# A nanobody at the surface of a rhodanese domain

The target is a rhodanese domain-containing protein from Campylobacterota, and the sequence used here may be a single domain of it. The site in question combines its N-terminal segment with helices and loops farther along the chain.

Target sequence: MKKIIFIMMIGVSLMAQFKTISTSDVEQIVKDGKIAIIDIRRADEFKQYGTIKGSHKLTFFDSKGAYDIQKWMAKFTKIVKTKDTPFVLVCAHANRTKAVGRFLNENGYTNVQELDGGINYGWIDKGKKTVK

Starting nanobody: QVQLQESGGGLVQAGGSLKLSCTASGLSSNLTAMGWFRQIARKKREFVASIRVLTGVTNYLDSVKGRFIISRDDAKNTLYLQMNSLKPEDTAVYYCAAKDGLFGAGSGTVKIYWGQGTQVTVSS

Co-folded model of the target and the binder:
């Protein structure tokens, strides 16, 4: 069913753009160690493919695509302490991070970023190392 | 299951006030917004006001700004609409709505729950 009426009426047009950043940008973030990288993939994906060094593992969607926003936010706010704190979201192909990033942006987070192409296209396929 | 029950509708003279309530049960941890919509006779349902659950940010239909105030009592799971300076054109069935889930995600489901509605009639 179409969700347009409610979505359009609750202020989607007022959101600041959330940013898609490059592999080299994330490499610099890893080197600096000052901006949180939050990997929202499933635990089996962490186990199979590893993560970008220093990432917080914070699964959003389970294998059936289900989620628990309140529970996830309780953990997320321990990592990202203010609405202005910059952070980088990572998933496999940057699809899950677009959904979560837009939700965070709509809820007042002003420095939301995601890795272009996700960890698979934007990191692993470009020959960058992961950790397990 | 999510259930929404409106109350507080009725007949009021132009210039008067009413306060609508919507008691919610079965709400999930994925509740992202609540709101009020209205249906004027022989017209499509229109947005009136919304409130975001996490931030308290509100949004209003232009024609009700400054006259209507949406609020939510987290402890009672109750949504309110204070309607002031009522006009005959505000006459409608008012519906409570709850938005469950993310929007914009291809695989993410957004579910909209609706109450049964409460009639507001503003006489001149």
């Amino acid at each position: 069913m179409k969700k347009i009426i409610f979505i359009m009426m609750i202020g989607v047009s007022l959101m600041a753009q959330f940013k898609t950043i490059s592999t080299s940008d994330v490499e610099q973030i890893v080197k600096d160690g000052k901006i949180a990288i939050i990997d929202i993939r499933r635990a089996d994906e962490f186990k199979q493919y590893g993560t970008i060094k220093g990432s917080h593992k914070l699964t959003f969607f389970d294998s059936k695509g289900a989620y628990d926003i309140q529970k996830w936010m309780a953990k997320f706010t321990k990592i990202v302490k203010t609405k202005d704190t910059p952070f980088v979201l990572v998933c496999a192909h940057a699809n899950r991070t677009k959904a979560v990033g837009r939700f965070l942006n709509e809820n007042g987070y002003t420095n939301v970023q995601e890795l272009d192409g996700g960890i698979n296209y934007g990191w692993i396929d470009k020959g960058k190392k992961t950790v397990k | 299951q999510v259930q929404l029950q409106e109350s507080g509708g009725g007949l009021v003279q132009a210039g008067g006030s009413l306060k609508l309530s919507c008691t919610a049960s079965g709400l999930s941890s994925n509740l992202t917004a609540m709101g009020w919509f209205r249906q004027i006779a022989r017209k499509k349902r229109e947005f009136v006001a919304s409130i975001r659950v996490l931030t308290g940010v509100t949004n209003y239909l232009d024609s009700v700004k400054g006259r209507f105030i949406i609020s939510r009592d987290d402890a009672k799971n109750t949504l309110y609409l204070q309607m002031n300076s009522l006009k005959p054109e505000d006459t409608a069935v008012y519906y409570c709505a709850a938005k469950d889930g993310l929007f914009g995600a291809g695989s993410g489901t957004v579910k909209i729950y609706w109450g049964q509605g409460t009639q507001v009639t503003v006489s001149s």

Residues are numbered sequentially along each chain, not by an antibody convention. However plausible they look, all structures and binding effects here are computed, not measured. Each variant is made from the best design so far, called the baseline, and compared with it.

## CDR2 and the start of CDR3

The first variant, R52G, removes a long, charged side chain from CDR2. The starting nanobody cannot be placed reliably on the target, so the arginine has no known partners. On the predicted evidence, R52G is a loss for binding. The variant's position is just as uncertain, leaving no contacts to explain the result.

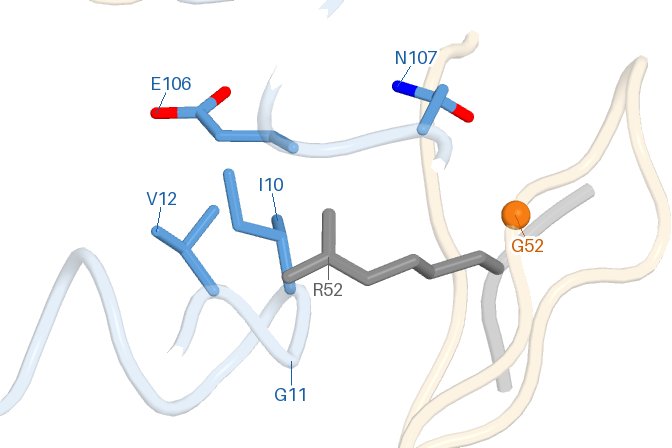
R52G near target I10, G11, V12, E106 and N107, with the old side chain gray, the new one orange and target residues blue. In every panel, a dashed line is a polar contact in that particular model; only those that persist from model to model count as bonds in the text.

G101K puts a lysine into CDR3 in place of a glycine whose contacts are likewise unknown. Prediction places it below the baseline. No dependable pose emerges to show why, although the loop may need glycine's flexibility or small size.

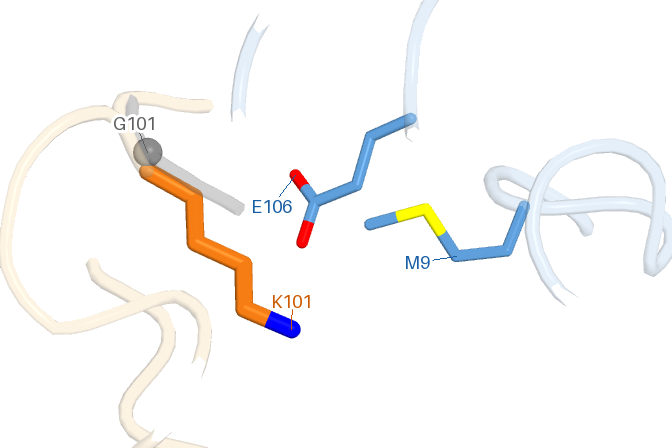
G101K near target M9 and E106, with the old binder laid onto the new pose.

T55S removes a methyl group from a CDR2 threonine that also has no assignable partners. The computed takeaway is that binding improves, and T55S enters the baseline. The nanobody now takes a defined position, with S55 against target N107. The smaller side chain may fit there more easily while keeping its hydroxyl.

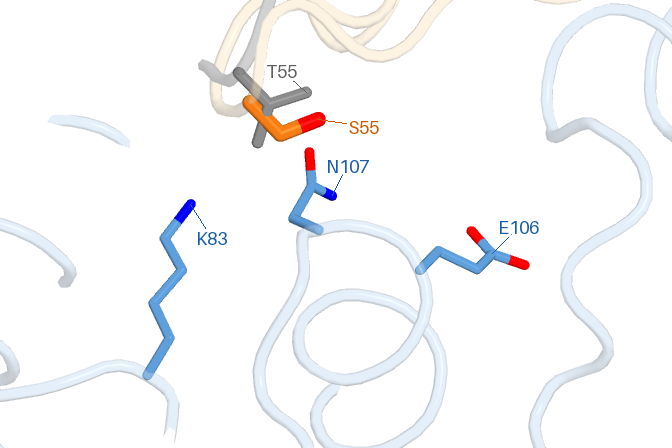
T55S beside target K83, E106 and N107.

R52W replaces an arginine that now hydrogen-bonds to the backbone of target G11 and E106. As modelled, the change is a loss for binding. The pose becomes uncertain again, perhaps because the rigid indole is too large for the space.

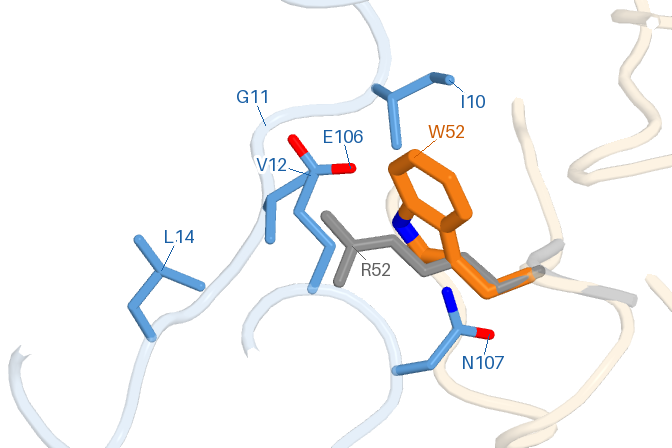
R52W among target I10, G11, V12, L14, E106 and N107.

A97V and G101L together enlarge two small CDR3 residues. A97 lies against target F6, and G101 just grazes target Y67. The pair is predicted to fall far below the baseline. The nanobody no longer has a reliable placement, which may reflect crowding, though neither change can be blamed alone.

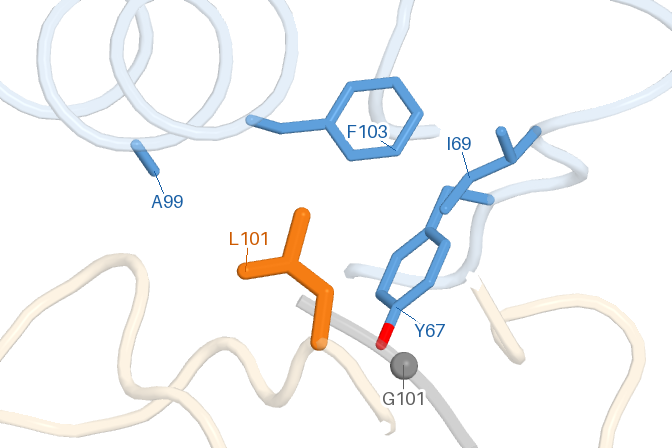
G101L near target Y67, I69, A99 and F103.

R52L exchanges the CDR2 arginine, with its bonds to the target backbone, for a medium-sized aliphatic residue. The takeaway is that predicted binding improves greatly, and the change is kept. L52 rests against target I10, and binder S55 gains hydrogen bonds to target N107. Meanwhile, binder A105 leaves target Y67 and binder K44 approaches the like-charged target K2. Leucine plausibly supplies nonpolar contact that glycine cannot, without the bulk of tryptophan.

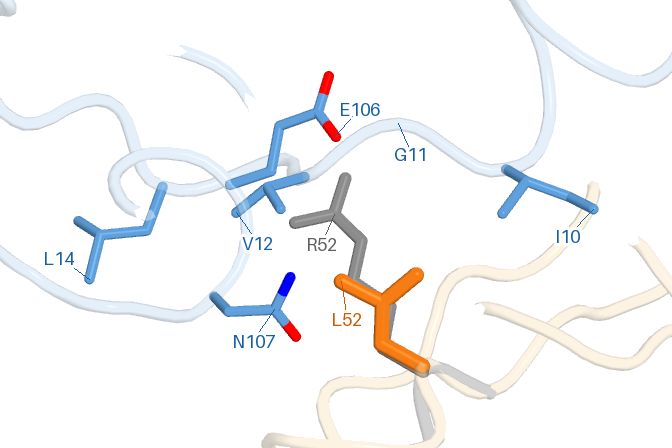
R52L among target I10, G11, V12, L14, E106 and N107.

## Position 54 and the CDR3 glycines

The next variant combines A33P, L54V and G108L, one change in each CDR. A33 touches target I10, L54 lies on target M73, F103 and N107, and G108 has no lasting partner. By computation, the set is a large loss for binding. P33 reaches target F6 as well as I10, V54 keeps the leucine's partners, and L108 skims target K3, but the whole nanobody shifts. Binder L102 gains target F61 and binder K44 moves away from target K2, while binder R45 loses target M1 and S55 loses a hydrogen bond to target N107. Adding a proline and removing a glycine both restrict a backbone, so altered loop shapes are a possible cause.

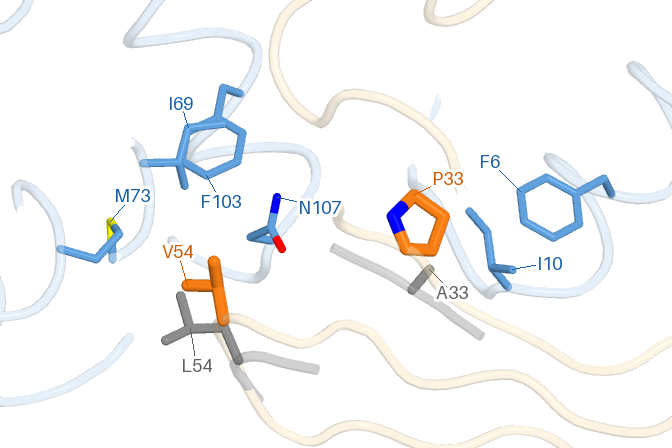
L54V and A33P with target F6, I10, I69, M73, F103 and N107.

L54F with G106R puts an aromatic ring where leucine meets target M73, F103 and N107, and a positive charge where glycine has no regular contact. Modelling places the pair about level with the baseline, which stays unchanged. F54 gains target I69 and Q70 but leaves N107, and R106 finds no partner. Binder A33 parts from target I10, binder N59 loses its hydrogen bond to the backbone of target M9, and K44 withdraws from target K2. The gains and losses may cancel.

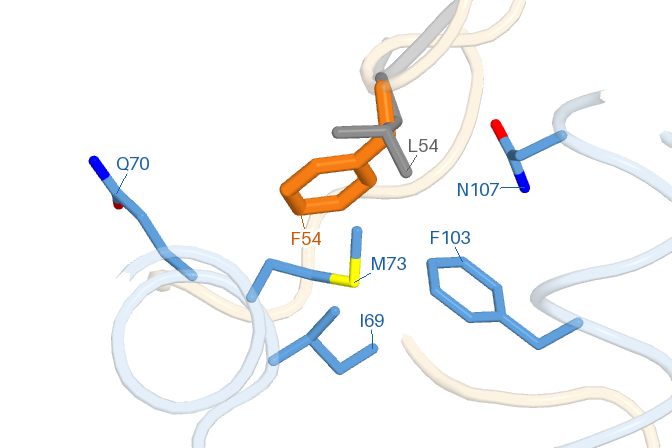
L54F with target I69, Q70, M73, F103 and N107.

G101D and G106D bring two acids into CDR3, replacing one glycine at the edge of target Y67 and another with no persistent contact. The prediction is that binding deteriorates sharply. Neither aspartate adds an interaction, and binder A33, R45 and N59 lose their contacts with target I10, M1 and M9, respectively. Lysine, leucine and aspartate at 101 have all appeared in poorer variants, suggesting a need for glycine, although only lysine is tested alone.

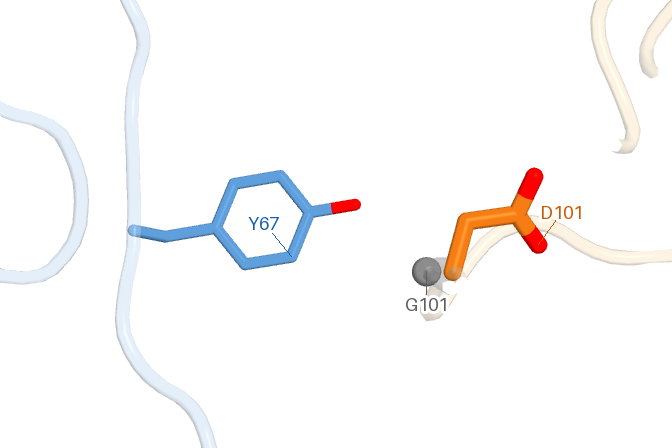
G101D beside target Y67.

## Around target M73 and Y67

L54Y, on its own, substitutes tyrosine for the leucine on target M73, F103 and N107. In the model it is a non-event for binding, and it is not adopted. Y54 keeps those partners and adds target I69 and a backbone hydrogen bond with target K83. Binder A33 and F37, however, lose target I10 and F6, which may offset the additions. K44 again moves off target K2.

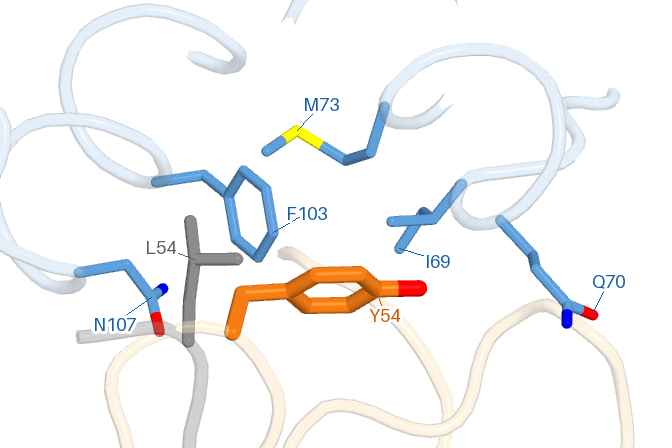
L54Y with target I69, Q70, M73, F103 and N107.

T109S trims a CDR3 threonine that only brushes target Y67. Prediction puts it roughly level with the baseline, and it is set aside. Serine makes the same marginal contact, so the methyl group seems to matter little here. Elsewhere, binder W114 leaves target M1 and K44 leaves target K2.

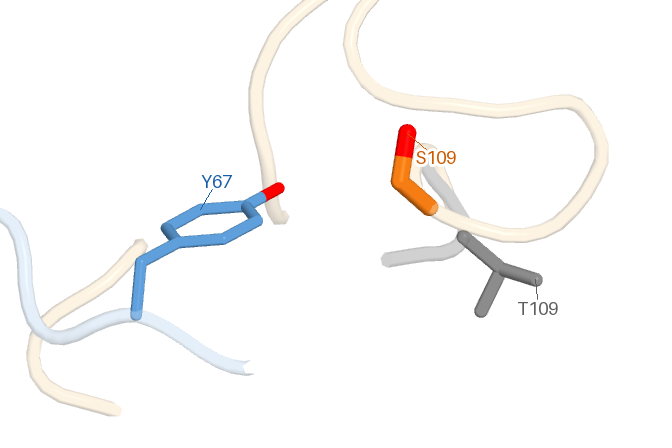
T109S beside target Y67.

L54Y and T109S next appear together with V57K. In the baseline, L54 covers target M73, F103 and N107, T109 grazes target Y67, and V57 has no stable partner. Here the computed takeaway is that binding improves, and all three changes are carried forward. Y54 again adds target I69 and the bond with K83, S109 now forms a backbone hydrogen bond with target Y67, and K57 stays unengaged. R45 loses target M1, S55 loses a hydrogen bond to target N107, and K44 clears target K2. Since the other two changes are each neutral alone, the benefit may come from the lysine or from the combination.

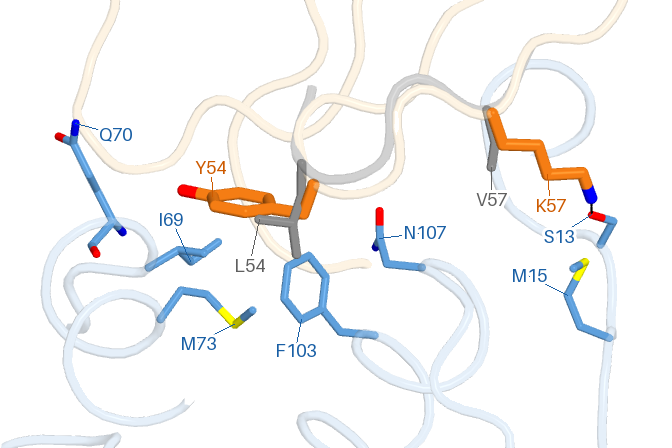
L54Y and V57K with target S13, M15, I69, Q70, M73, F103 and N107.

## Beside target N107

Y54N puts a small amide in place of the tyrosine that spans target I69, M73, F103 and N107 and bonds with K83. As predicted, this is a large loss for binding. N54 retains only target F103 and N107, and binder L52 loses target I10, although S55 recovers its hydrogen bond to N107. This largely nonpolar patch appears to need a sizeable hydrophobic surface, which leucine, phenylalanine and tyrosine all offer.

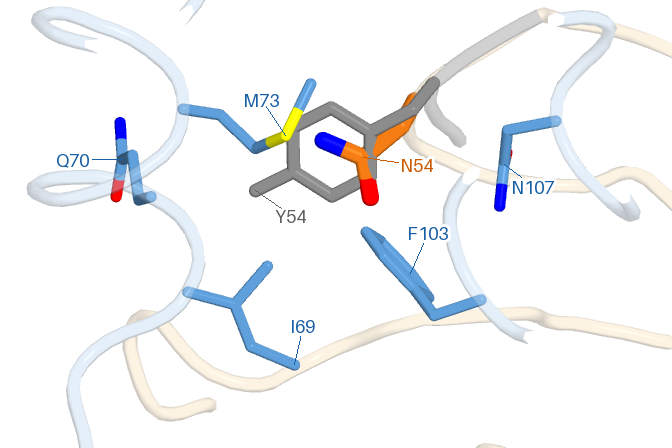
Y54N with target I69, Q70, M73, F103 and N107.

S55Y greatly enlarges the neighbouring residue, a serine resting on target N107. Computation places it about even with the baseline, so serine stays. Y55 touches both target N107 and G108, while binder N59 loses its bond to the backbone of target M9. That a ring is tolerated suggests that threonine's drawback here is its branching near the backbone more than its size.

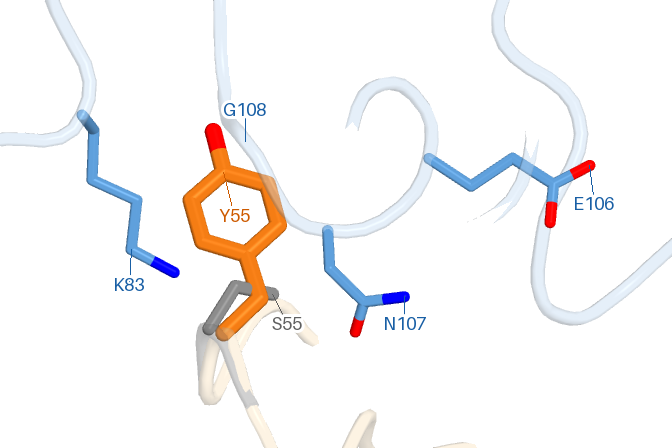
S55Y near target K83, E106, N107 and G108.

## CDR3 and the bases of the loops

D100E and F103D alter two CDR3 residues. Binder D100 has no consistent contact, and binder F103 leans on target I7. The modelled result is that binding improves, and both changes join the baseline. E100 still has no partner, and D103 gives up I7 and sits near the like-charged target E106, so the local contacts do not explain the gain. Binder L102 does gain target V100, and S109 settles against target Y67, hinting that the loop as a whole seats better.

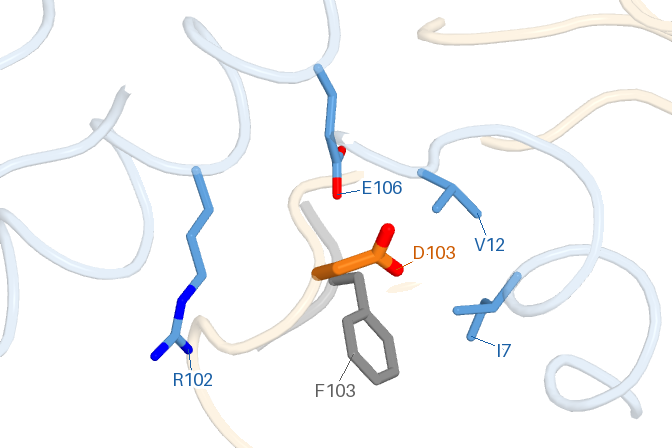
Binder F103D near target I7, V12, R102 and E106.

L102I moves the branch point of a leucine that nestles among target F60, Y67, A99, V100 and F103 and makes a backbone hydrogen bond with Y67. On the predicted evidence it is a non-event for binding, and leucine is retained. Isoleucine preserves all these interactions and also reaches target I69. The hydrophobic cluster apparently accepts either shape.

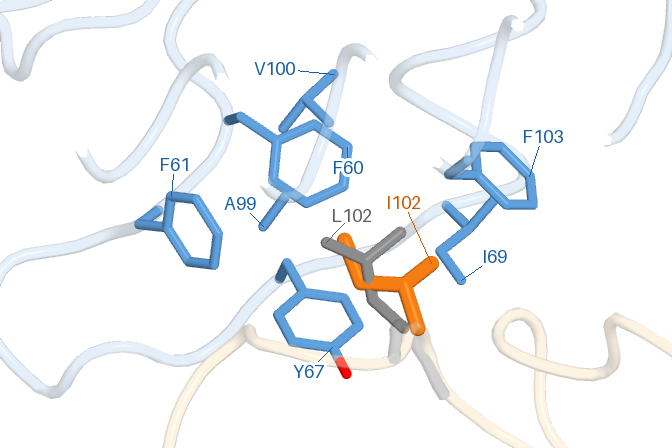
L102I among target F60, F61, Y67, I69, A99, V100 and F103.

S50Y and A98Y introduce tyrosines at the bases of CDR2 and CDR3. S50 lightly touches target M9 and I10, while A98 has no regular partner. Prediction places the pair about level with the baseline, and neither is kept. Y50 only skims target M8 and M9, and Y98 makes no steady contact, so the rings probably add little to the interface.

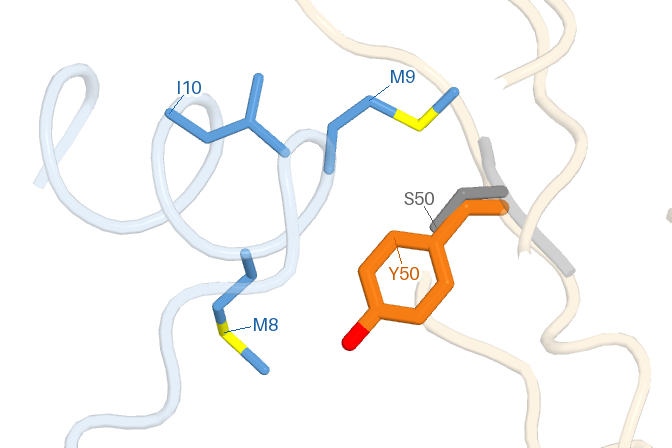
S50Y near target M8, M9 and I10.

## The interface as a whole

The best design carries R52L, L54Y, T55S, V57K, D100E, F103D and T109S. It is predicted to bind far better than the starting nanobody, and its interface is modelled with confidence.

Final nanobody: QVQLQESGGGLVQAGGSLKLSCTASGLSSNLTAMGWFRQIARKKREFVASILVYSGKTNYLDSVKGRFIISRDDAKNTLYLQMNSLKPEDTAVYYCAAKEGLDGAGSGSVKIYWGQGTQVTVSS

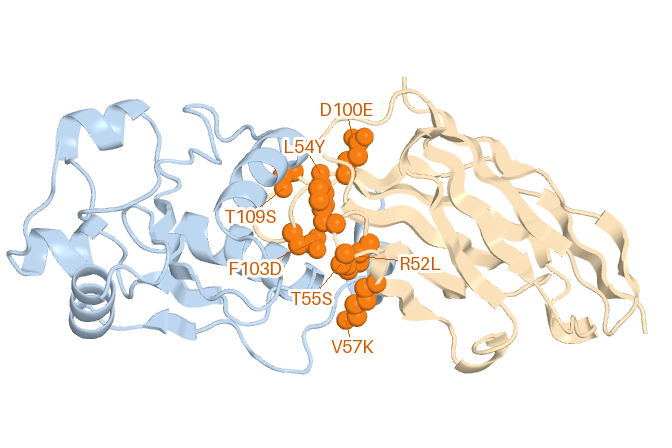
The final complex, with the target pale blue, the binder pale orange and the side chains that differ from the start as orange spheres.

Unchanged residues supply much of the modelled interface. In CDR1, S29 hydrogen-bonds to target D68 and Q70, N30 bonds to the backbone of target Y67 and I69, and T32 lies on target F103. Binder A105 meets target F61 and Y67, while binder A33, F47 and I112 hold the target's N-terminal helix at I10, M9 and F6.

The predictions favor a binder that answers this site's nonpolar surfaces with side chains of matching size. That means leucine at 52 against target I10, tyrosine or another large hydrophobic residue at 54 across target M73 and F103, and leucine or isoleucine at 102 in the cluster around target F60, Y67 and V100. They prefer serine to threonine at 55. K57 and S109 are supported only as a set with Y54, and E100 and D103 only as a pair.

They disfavor arginine, glycine or tryptophan at 52, a small polar residue such as asparagine at 54, and the replacement of glycine at 101. Extra aromatic bulk at 55, or at 50 and 98 together, brings no expected gain in binding.